Changes to a minibinder against CinA

The target was the damage-inducible protein CinA from Pseudoscardovia radai.

Target sequence: MTDSTIADSAASQCAKTQENAGCAPAAHDAPGSDAEARALATMQKECDELAARILEACRTRGLFVCASESLTGGLLADAFVRIPGASAVFLGSAVTYAIEAKAHILGVSSGLLEREGAVHPDVAKQMAVGAVAAYSVPASRDGRVIGLSTTGVAGPGPDGDKPEGLVYIGFAVPGPEGLHSEAERLDLSGTRAEIRRDTVLHVLRSLASRLAA

Starting binder sequence: GKEEIIEILKIIRDIVREKIEIVEKIQKFAKKLYKKVEDELEEAEEDGDDDEIIEELKAEMEVIAQILVRLDLKLFKLENLDDDIEYEIEKLEG

The two are predicted to dock like this:
């Protein structure tokens, strides 16, 4: 019997199946759950390493991080919160999944949302800035808060004329000339879960790179 | 009626735009001040001034940068309010 819950019963079962190579060594390397589990574990390790670097860089500089999330639904927040000591730097995330919540909670322009929808570079920028506005408390944090944002089409299928996997990630970074905001376009593929997780990885990679510069 | 609502929205829009202009003037002044202190810091470093003087100039620049971020957050709120008001006026005018 193998040691996994699913695999624990497989070793005891069927000599005839093994002669047909159905249970053969390919099950260890077969496409599917084992390859998916290894890919997920590799991604999670990279996310943990990036998040830890981001948190340490921010702590050293007296900076803080907050987010607003749509398609990632709290996965970006979790990427920071799972790292011990995150509370010194990570302030929180607002999950503004409904379009109206982006306007009401974050102050994203209602006109912009009606004209362009939620999946747009200017929406991502405004979500990031809106997060900074919401999380810049108490006053001792003024001018030291980085805002992150995610908005996109996780699928399955498109959102109107916006294809599955179109994602914008936003950044609002304090600096000598004020609060600089940018958005990056991603063109992702895979399942809904993969698109949501890959979005988080790209936010972390981009933020880590911005902080190293 | 519809016409009275549009008139109210236009009054609010004009007030919001006035506030935007004031914040932009303050921002322009603060950016000039930041550059001035930055130049003073460069001169102090080249002249080999005391560490205390250099740290004071750096602290001043940090305060001005924090003010610039706060001004951008005020502009964000005002500019989005202006855009929302314009959108509502356009909808009502047809």
């Amino acid at each position: 019997m193998t040691d996994s819950t699913i695999a624990d019963s497989a070793a005891s079962q069927c000599a005839k199946t093994q002669e047909n190579a159905g249970c053969a060594p390919a099950a260890h390397d077969a496409p599917g759950s084992d390859a998916e589990a290894r890919a997920l574990a590799t991604m999670q390790k990279e996310c943990d390493e990036l998040a830890a670097r981001i948190l340490e860089a921010c702590r050293t500089r007296g900076l803080f991080v907050c987010a607003s999330e749509s398609l990632t639904g709290g996965l970006l927040a979790d990427a920071f919160v799972r790292i011990p000591g995150a509370s010194a730097v990570f302030l929180g995330s607002a999950v503004t999944y409904a379009i109206e919540a982006k306007a009401h909670i974050l102050g994203v322009s209602s006109g912009l949302l009606e004209r362009e929808g939620a999946v747009h570079p200017d929406v991502a920028k405004q979500m990031a800035v809106g997060a900074v506005a919401a999380y810049s408390v108490p006053a001792s944090r003024d001018g030291r808060v980085i805002g992150l944002s995610t908005t996109g089409v996780a699928g399955p299928g498109p959102d109107g004329d916006k294809p599955e996997g179109l994602v914008y990630i936003g950044f609002a970074v304090p600096g000598p000339e004020g609060l600089h905001s940018e958005a990056e376009r991603l063109d992702l593929s895979g399942t809904r879960a993969e698109i949501r997780r890959d979005t988080v990885l790209h936010v972390l990679r981009s933020l880590a790179s911005r902080l190293a510069a | 009626g519809k016409e009275e609502i549009i008139e109210i929205l236009k009054i609010i829009r004009d007030i919001v735009r006035e506030k935007i202009e004031i914040v932009e003037k303050i921002q322009k002044f603060a950016k000039k001040l930041y550059k001035k202190v930055e130049d003073e810091l460069e001169e102090a470093e080249e002249d080999g001034d005391d560490d205390e003087i250099i740290e004071e100039l750096k602290a001043e620049m940090e305060v001005i940068a924090q003010i610039l971020v706060r001004l951008d957050l005020k502009l964000f709120k005002l500019e989005n309010l202006d855009d929302d008001i314009e959108y509502e006026i356009e909808k009502l005018e047809g």

All structures and binding outcomes here were predicted by computer, and none was measured experimentally.

Round 1. D72P/L73M/N80K came out far behind the starting design, the first parent sequence, in the prediction. In the binder's second helix, D72 had hydrogen-bonded to the backbone of target L179, L73 had rested against target V132, A133 and L179, and N80 had hydrogen-bonded to target Q126 and the G107 backbone. The variant could not be placed reliably. Proline may have both removed a bond and distorted the helix, but the three effects were inseparable.

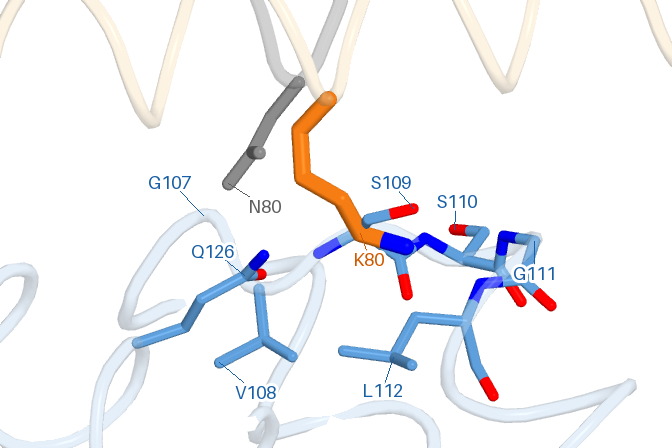
N80K, laid onto the earlier design's pose near target G107, S109 and Q126, with the old side chain gray, the new one orange and target residues blue. These views use one predicted model apiece and draw its polar contacts as dashes; only those that persist from model to model count as bonds in the text.

Round 2. The prediction put K31E/L68I/R70S behind the parent sequence. Binder R70 had formed a salt bridge with target D142, which serine lost. On the first helix, K31 had brushed target E177, while E31 made no lasting contact. I68 only grazed the target loop where L68 had leaned on E177. Removing two positive charges near acidic residues plausibly hurt.

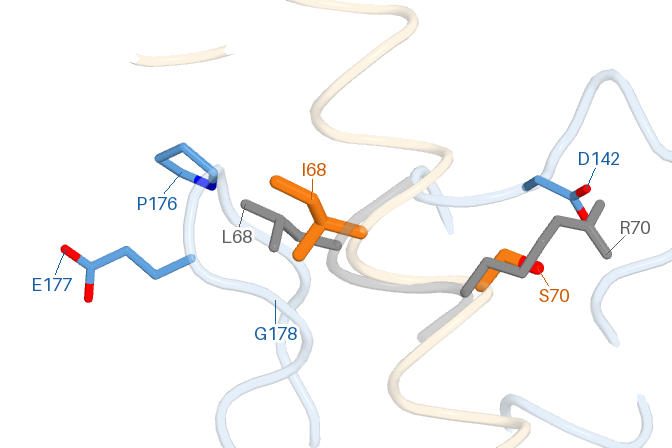
L68I and R70S with target D142, P176, E177 and G178.

Round 3. V69H/L73F fell far behind in the prediction, with no dependable binding pose. Binder V69 had nestled among target G143, P174, G178 and L179, next to the hydrophobic contacts of L73. Two bulky rings may not have fitted where the helix lay so close to the target.

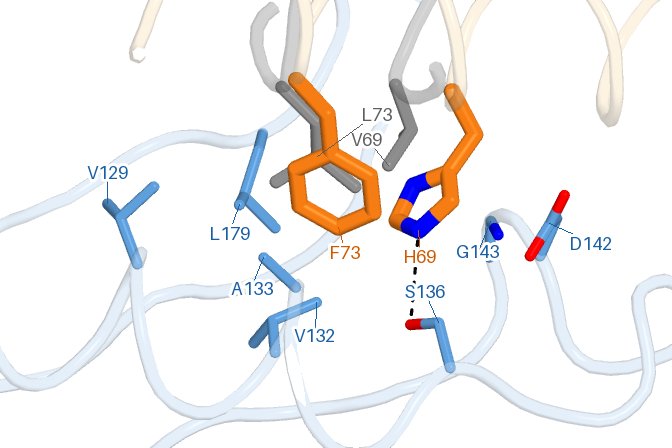
V69H and L73F with target V132, A133, G143 and L179.

Round 4. E62A/A65M came out level in the prediction, and the parent sequence was kept. Binder A62 gave up the salt bridge to target R144, while M65 settled against target G175 and P176, which alanine had only skimmed. Binder Q66 also gained a hydrogen bond to the target D142 backbone. The gains and the loss may have cancelled.

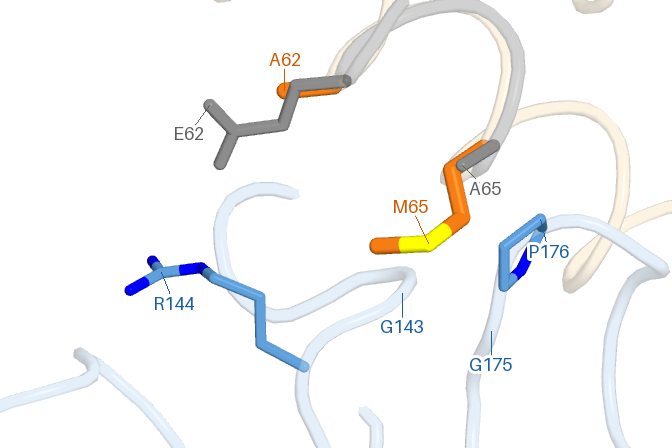
A65M and E62A with target R144, G175 and P176.

Round 5. V69T/F76Y landed far behind the parent sequence in the prediction. Binder T69 kept valine's contacts with target G143 and L179 but lost P174 and G178. F76 had lain against target G107, Q126, V129 and G130, and tyrosine added hydrogen bonds to the backbone of target L106, G107, V108 and Q126. The extra bonds did not explain the result, though burying a hydroxyl may have cost more than they returned.

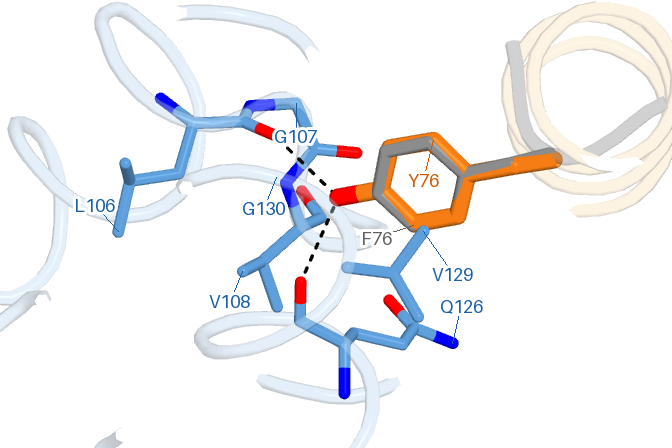
F76Y with target L106, G107, V108, Q126, V129 and G130.

Round 6. I11V/E55A/A65S/L68Y came out behind in the prediction. Binder positions 11 and 55 had no persistent contact before or after. S65 moved against target P176, and Y68 added target G178 to leucine's contact with E177. These modest gains offered no explanation for the decline.

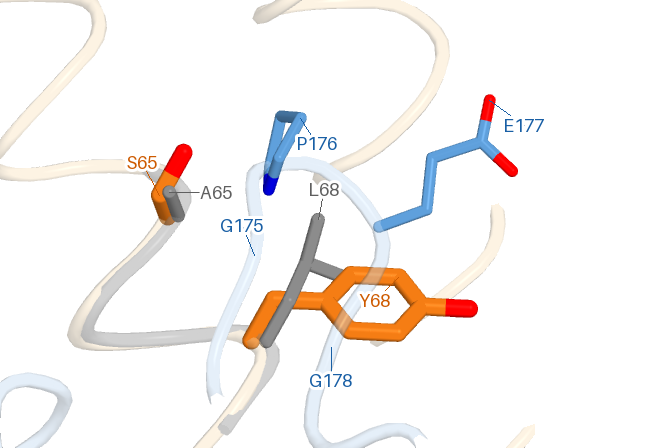
L68Y and A65S with target G175, P176, E177 and G178.

Round 7. With E62I/Q66T/L68E/V69I, predicted binding slipped behind the parent sequence. Binder I62 lost the bridge to target R144, T66 shifted from target G143 to D142, and I69 kept valine's partners. E68 brought a negative charge near target E177 and only grazed that loop. Binder K31 gained a hydrogen bond to the target E177 backbone, while D84 lost one to target S109. Poorer charge matching was one possible cause.

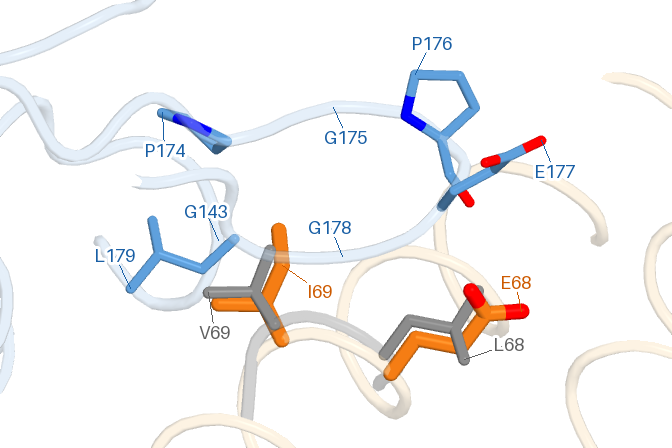
V69I and L68E with target G143, P174, E177, G178 and L179.

Round 8. E38S/A65V/Q66G came out ahead in the prediction and became the parent sequence. Binder V65 sat against target G175 more fully than alanine had. G66 only skimmed target D142 and G143, whereas glutamine had pressed on G143, and position 38 stayed out of contact. Binder K31 gained a salt bridge to target E177 as L68 drew away from it. A compact hydrophobe beside a glycine may have let the helix seat better against these loops.

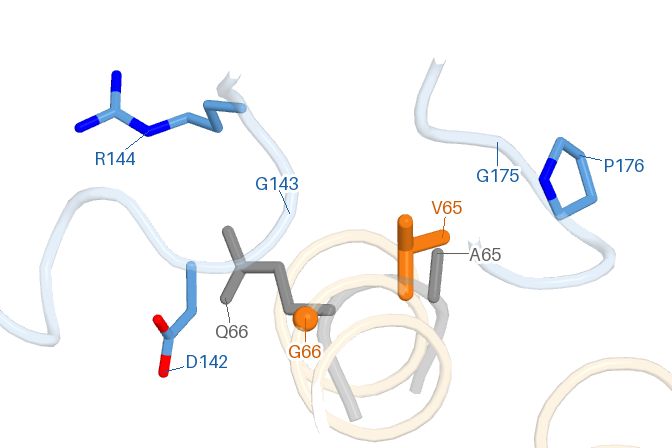
A65V and Q66G with target D142, G143, G175 and P176.

Round 9. Y34I/V69Y/Y87R finished far behind the new parent sequence in the prediction and could not be positioned with confidence. Binder Y34 had covered target P176, and Y87, at the other end of the interface, had lain along target G111, E114 and R115. Both rings were removed, while another entered the close quarters of position 69, where crowding again seemed possible.

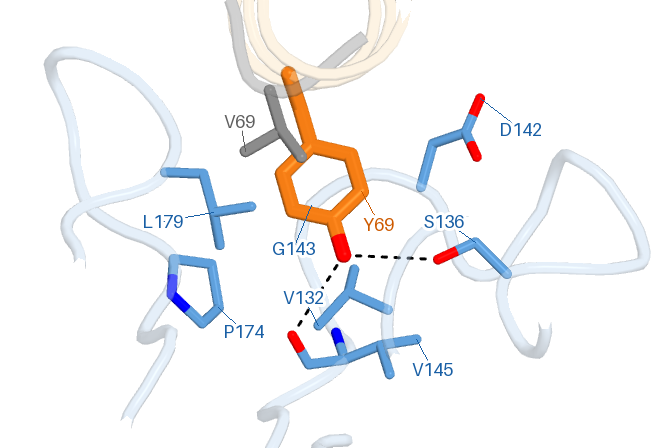
V69Y with target V132, D142, G143, P174 and L179.

Round 10. The prediction placed Y34R/L68M/D72L/Y87D far behind, without a credible bound arrangement. Binder L68 had been only lightly engaged, but the other changes removed the rings facing target P176 and G111 and the hydrogen bond to the target L179 backbone. D87 could also have repelled target E114. No single cause could be isolated.

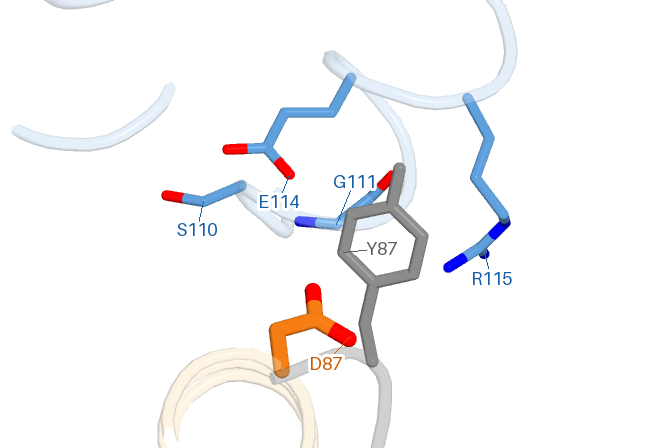
Y87D with target S110, G111, E114 and R115.

Round 11. L73D/Y87F came out far behind in the prediction, and its placement was unreliable. Binder F87 retained the ring that had faced target G111, E114 and R115, losing only a hydroxyl. Aspartate at 73 was the likelier problem, since it put a charge where leucine had met nonpolar target V132 and A133.

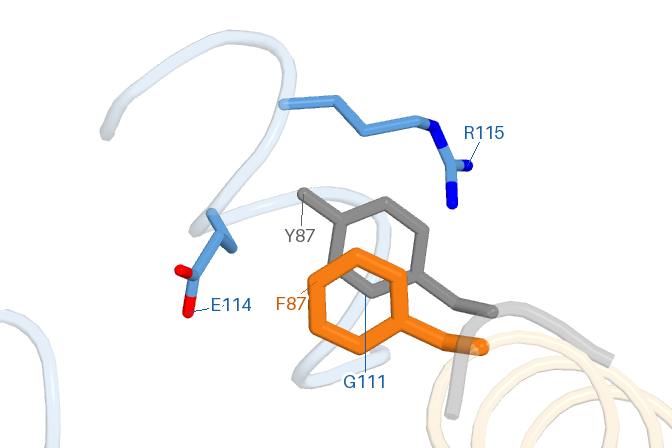
Y87F with target G111, E114 and R115.

Round 12. Q27K/L68I moved ahead in the prediction and was carried forward as the parent sequence. Binder K27 just reached target E177, which glutamine had not. I68 added a light touch on E177 to leucine's glancing contacts with target P176 and G178, and binder V65 gained contact with P176. A second lysine near the acidic loop may have helped. The return of L68I also suggested that K31E or R70S had driven the loss in round 2, although the background differed.

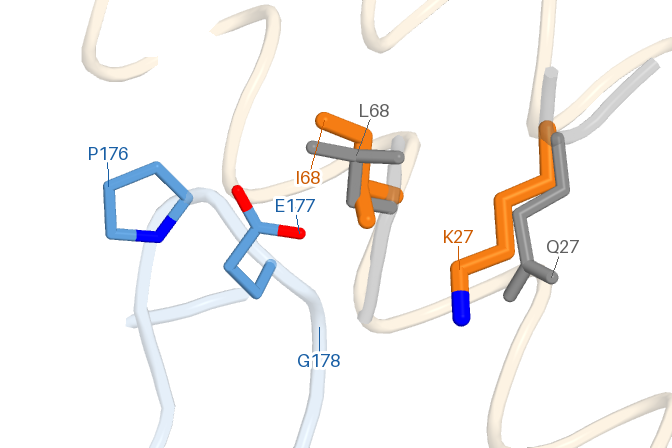
L68I and Q27K with target P176, E177 and G178.

Round 13. K31Y/Y34W/I68M/N80S trailed the parent sequence in the prediction. Binder Y31 touched target E177 but could not keep lysine's salt bridge. W34 still covered target P176, M68 remained marginal, and V65 lost its P176 contact. S80 kept the hydrogen bond to the target G107 backbone but lost target Q126 and S109. The missing polar links may have accounted for the drop.

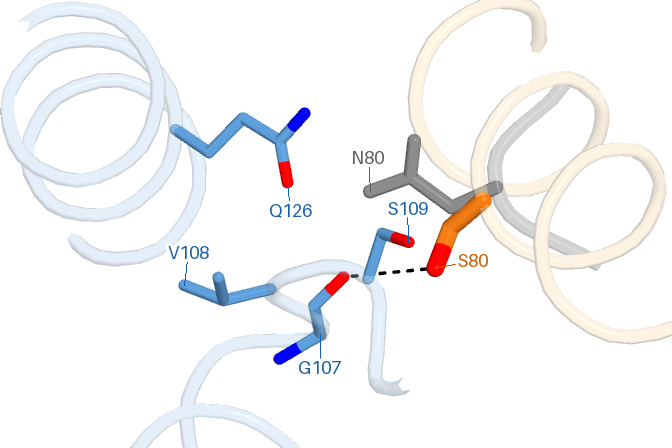
N80S with target G107, V108, S109 and Q126.

Round 14. For D72L/F76Q/D83Y/K91H, the prediction was far behind, with no trustworthy pose. The changes removed binder D72's bond to the target L179 backbone and the F76 ring lying over target V129 and G130. They also replaced D83, which had bonded to target S109 and R115, and K91, which had brushed target E114. Losses across so much of the helix obscured which mattered most.

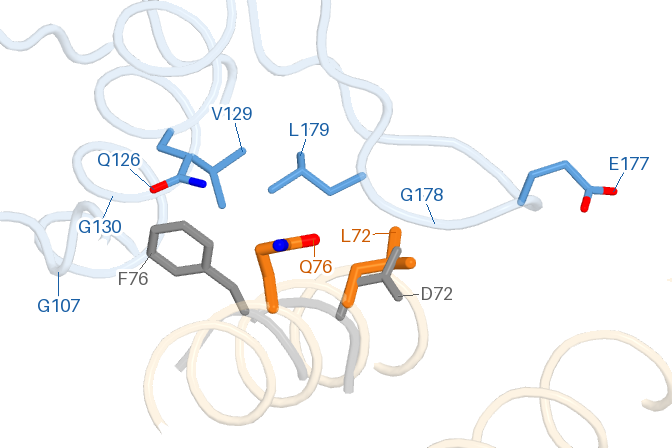
F76Q and D72L, laid onto the earlier design's pose near target Q126, V129, G130 and L179.

Round 15. I26K/E40K/V69T/K77P came out ahead in the prediction and replaced the parent sequence. Binder positions 26, 40 and 77 had no sustained contact before or after, and T69 kept only target G143 of valine's partners. Binder R70 pressed closer to target D142, but D83 lost its hydrogen bond to target S109 and E88 approached the like charge of target E114. The contacts did not explain the gain, especially with a proline entering a helix. Threonine's tolerance here pointed toward F76Y as the trouble in round 5.

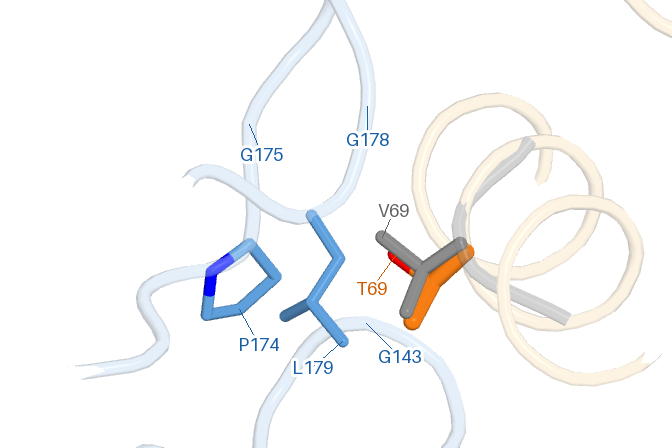
V69T with target G143, P174, G175, G178 and L179.

Round 16. F29A/V65Q/N80P dropped far behind in the prediction. Binder Q65 traded valine's contact with target P176 for G143 and a hydrogen bond to the G175 backbone. P80 still touched target S109 but lost the bonds to G107 and Q126, and may have bent a helix already containing P77. Position 29 stayed off the target, though alanine could have weakened the binder's own packing.

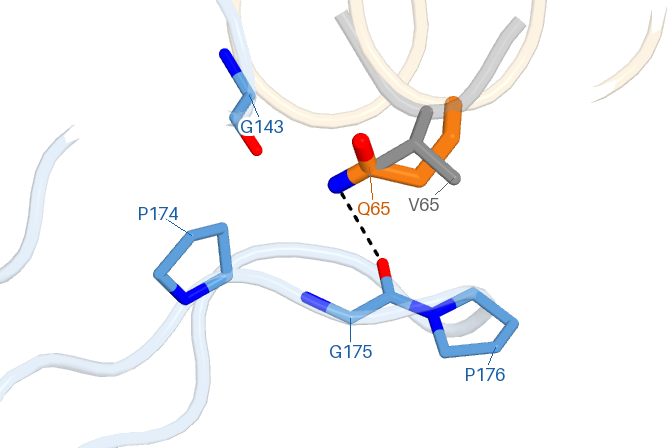
V65Q with target G143, P174, G175 and P176.

Round 17. G66S/I68M/N80A came out behind the parent sequence in the prediction. Binder S66 gained a hydrogen bond to the target D142 backbone, and M68 met target P176 as isoleucine had. Binder V65 reached target P174, and D83 bonded to target S109 and the L112 backbone. A80, however, lost both of asparagine's hydrogen bonds, which may have outweighed those additions.

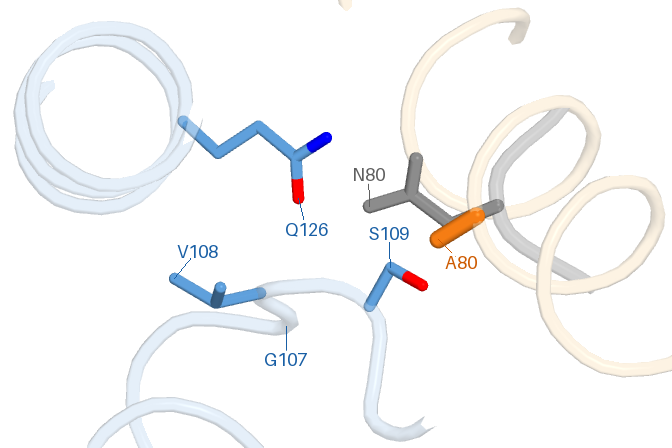
N80A with target G107, V108, S109 and Q126.

Round 18. The prediction left V65N/D72W far behind. Binder N65 only grazed target G143, G175 and P176, loosening valine's fit. W72 lay against target V129 and L179 but lost aspartate's bond to the L179 backbone. Added hydrophobic contact apparently could not make up for the two losses.

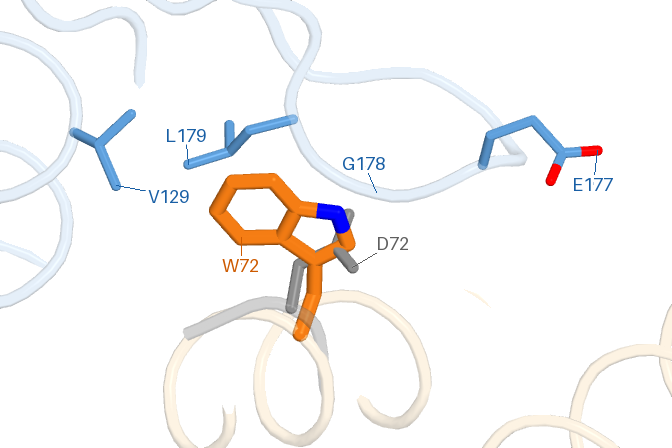
D72W with target V129, E177, G178 and L179.

The best design was the parent sequence from round 15, which came out far ahead of the start in the prediction, with a confidently modelled interface. It carried I26K/Q27K/E38S/E40K/A65V/Q66G/L68I/V69T/K77P.

Final binder sequence: GKEEIIEILKIIRDIVREKIEIVEKKKKFAKKLYKKVSDKLEEAEEDGDDDEIIEELKAEMEVIVGIITRLDLKLFPLENLDDDIEYEIEKLEG

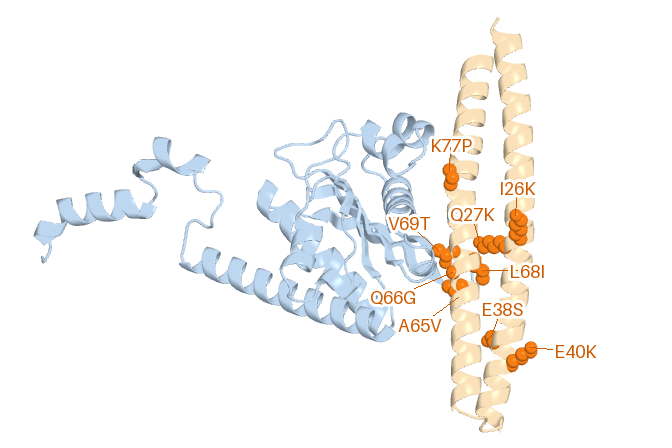
The final complex, with the target pale blue, the binder pale orange and side chains that differ from the start as orange spheres.

Because changes always came in groups, the preferences at individual positions remained inferences. The predictions favored a second helix with L73 against target V132 and A133, and F76 over target V129 and G130. Beside them, D72 bonded to the target L179 backbone and N80 to target G107 and Q126. Every variant that altered one of these four binder residues fell behind. Further along, binder D84 bonded to target S109–G111, and Y87 lay along target G111, E114 and R115.

Near the target's loops, the predictions favored compact binder residues: valine at 65, glycine at 66, isoleucine at 68 and threonine or valine at 69, with Y34 covering target P176. They also favored complementary charges, pairing binder K31 with target E177 and binder R70 with target D142. The bridge from binder E62 to target R144 appeared more negotiable. The choices to avoid, by the same predictions, were rings at 69, bulk or charge at 73, polar replacements at 65 or 76, acids facing target E177, and giving up the hydrogen bonds at 72 and 80.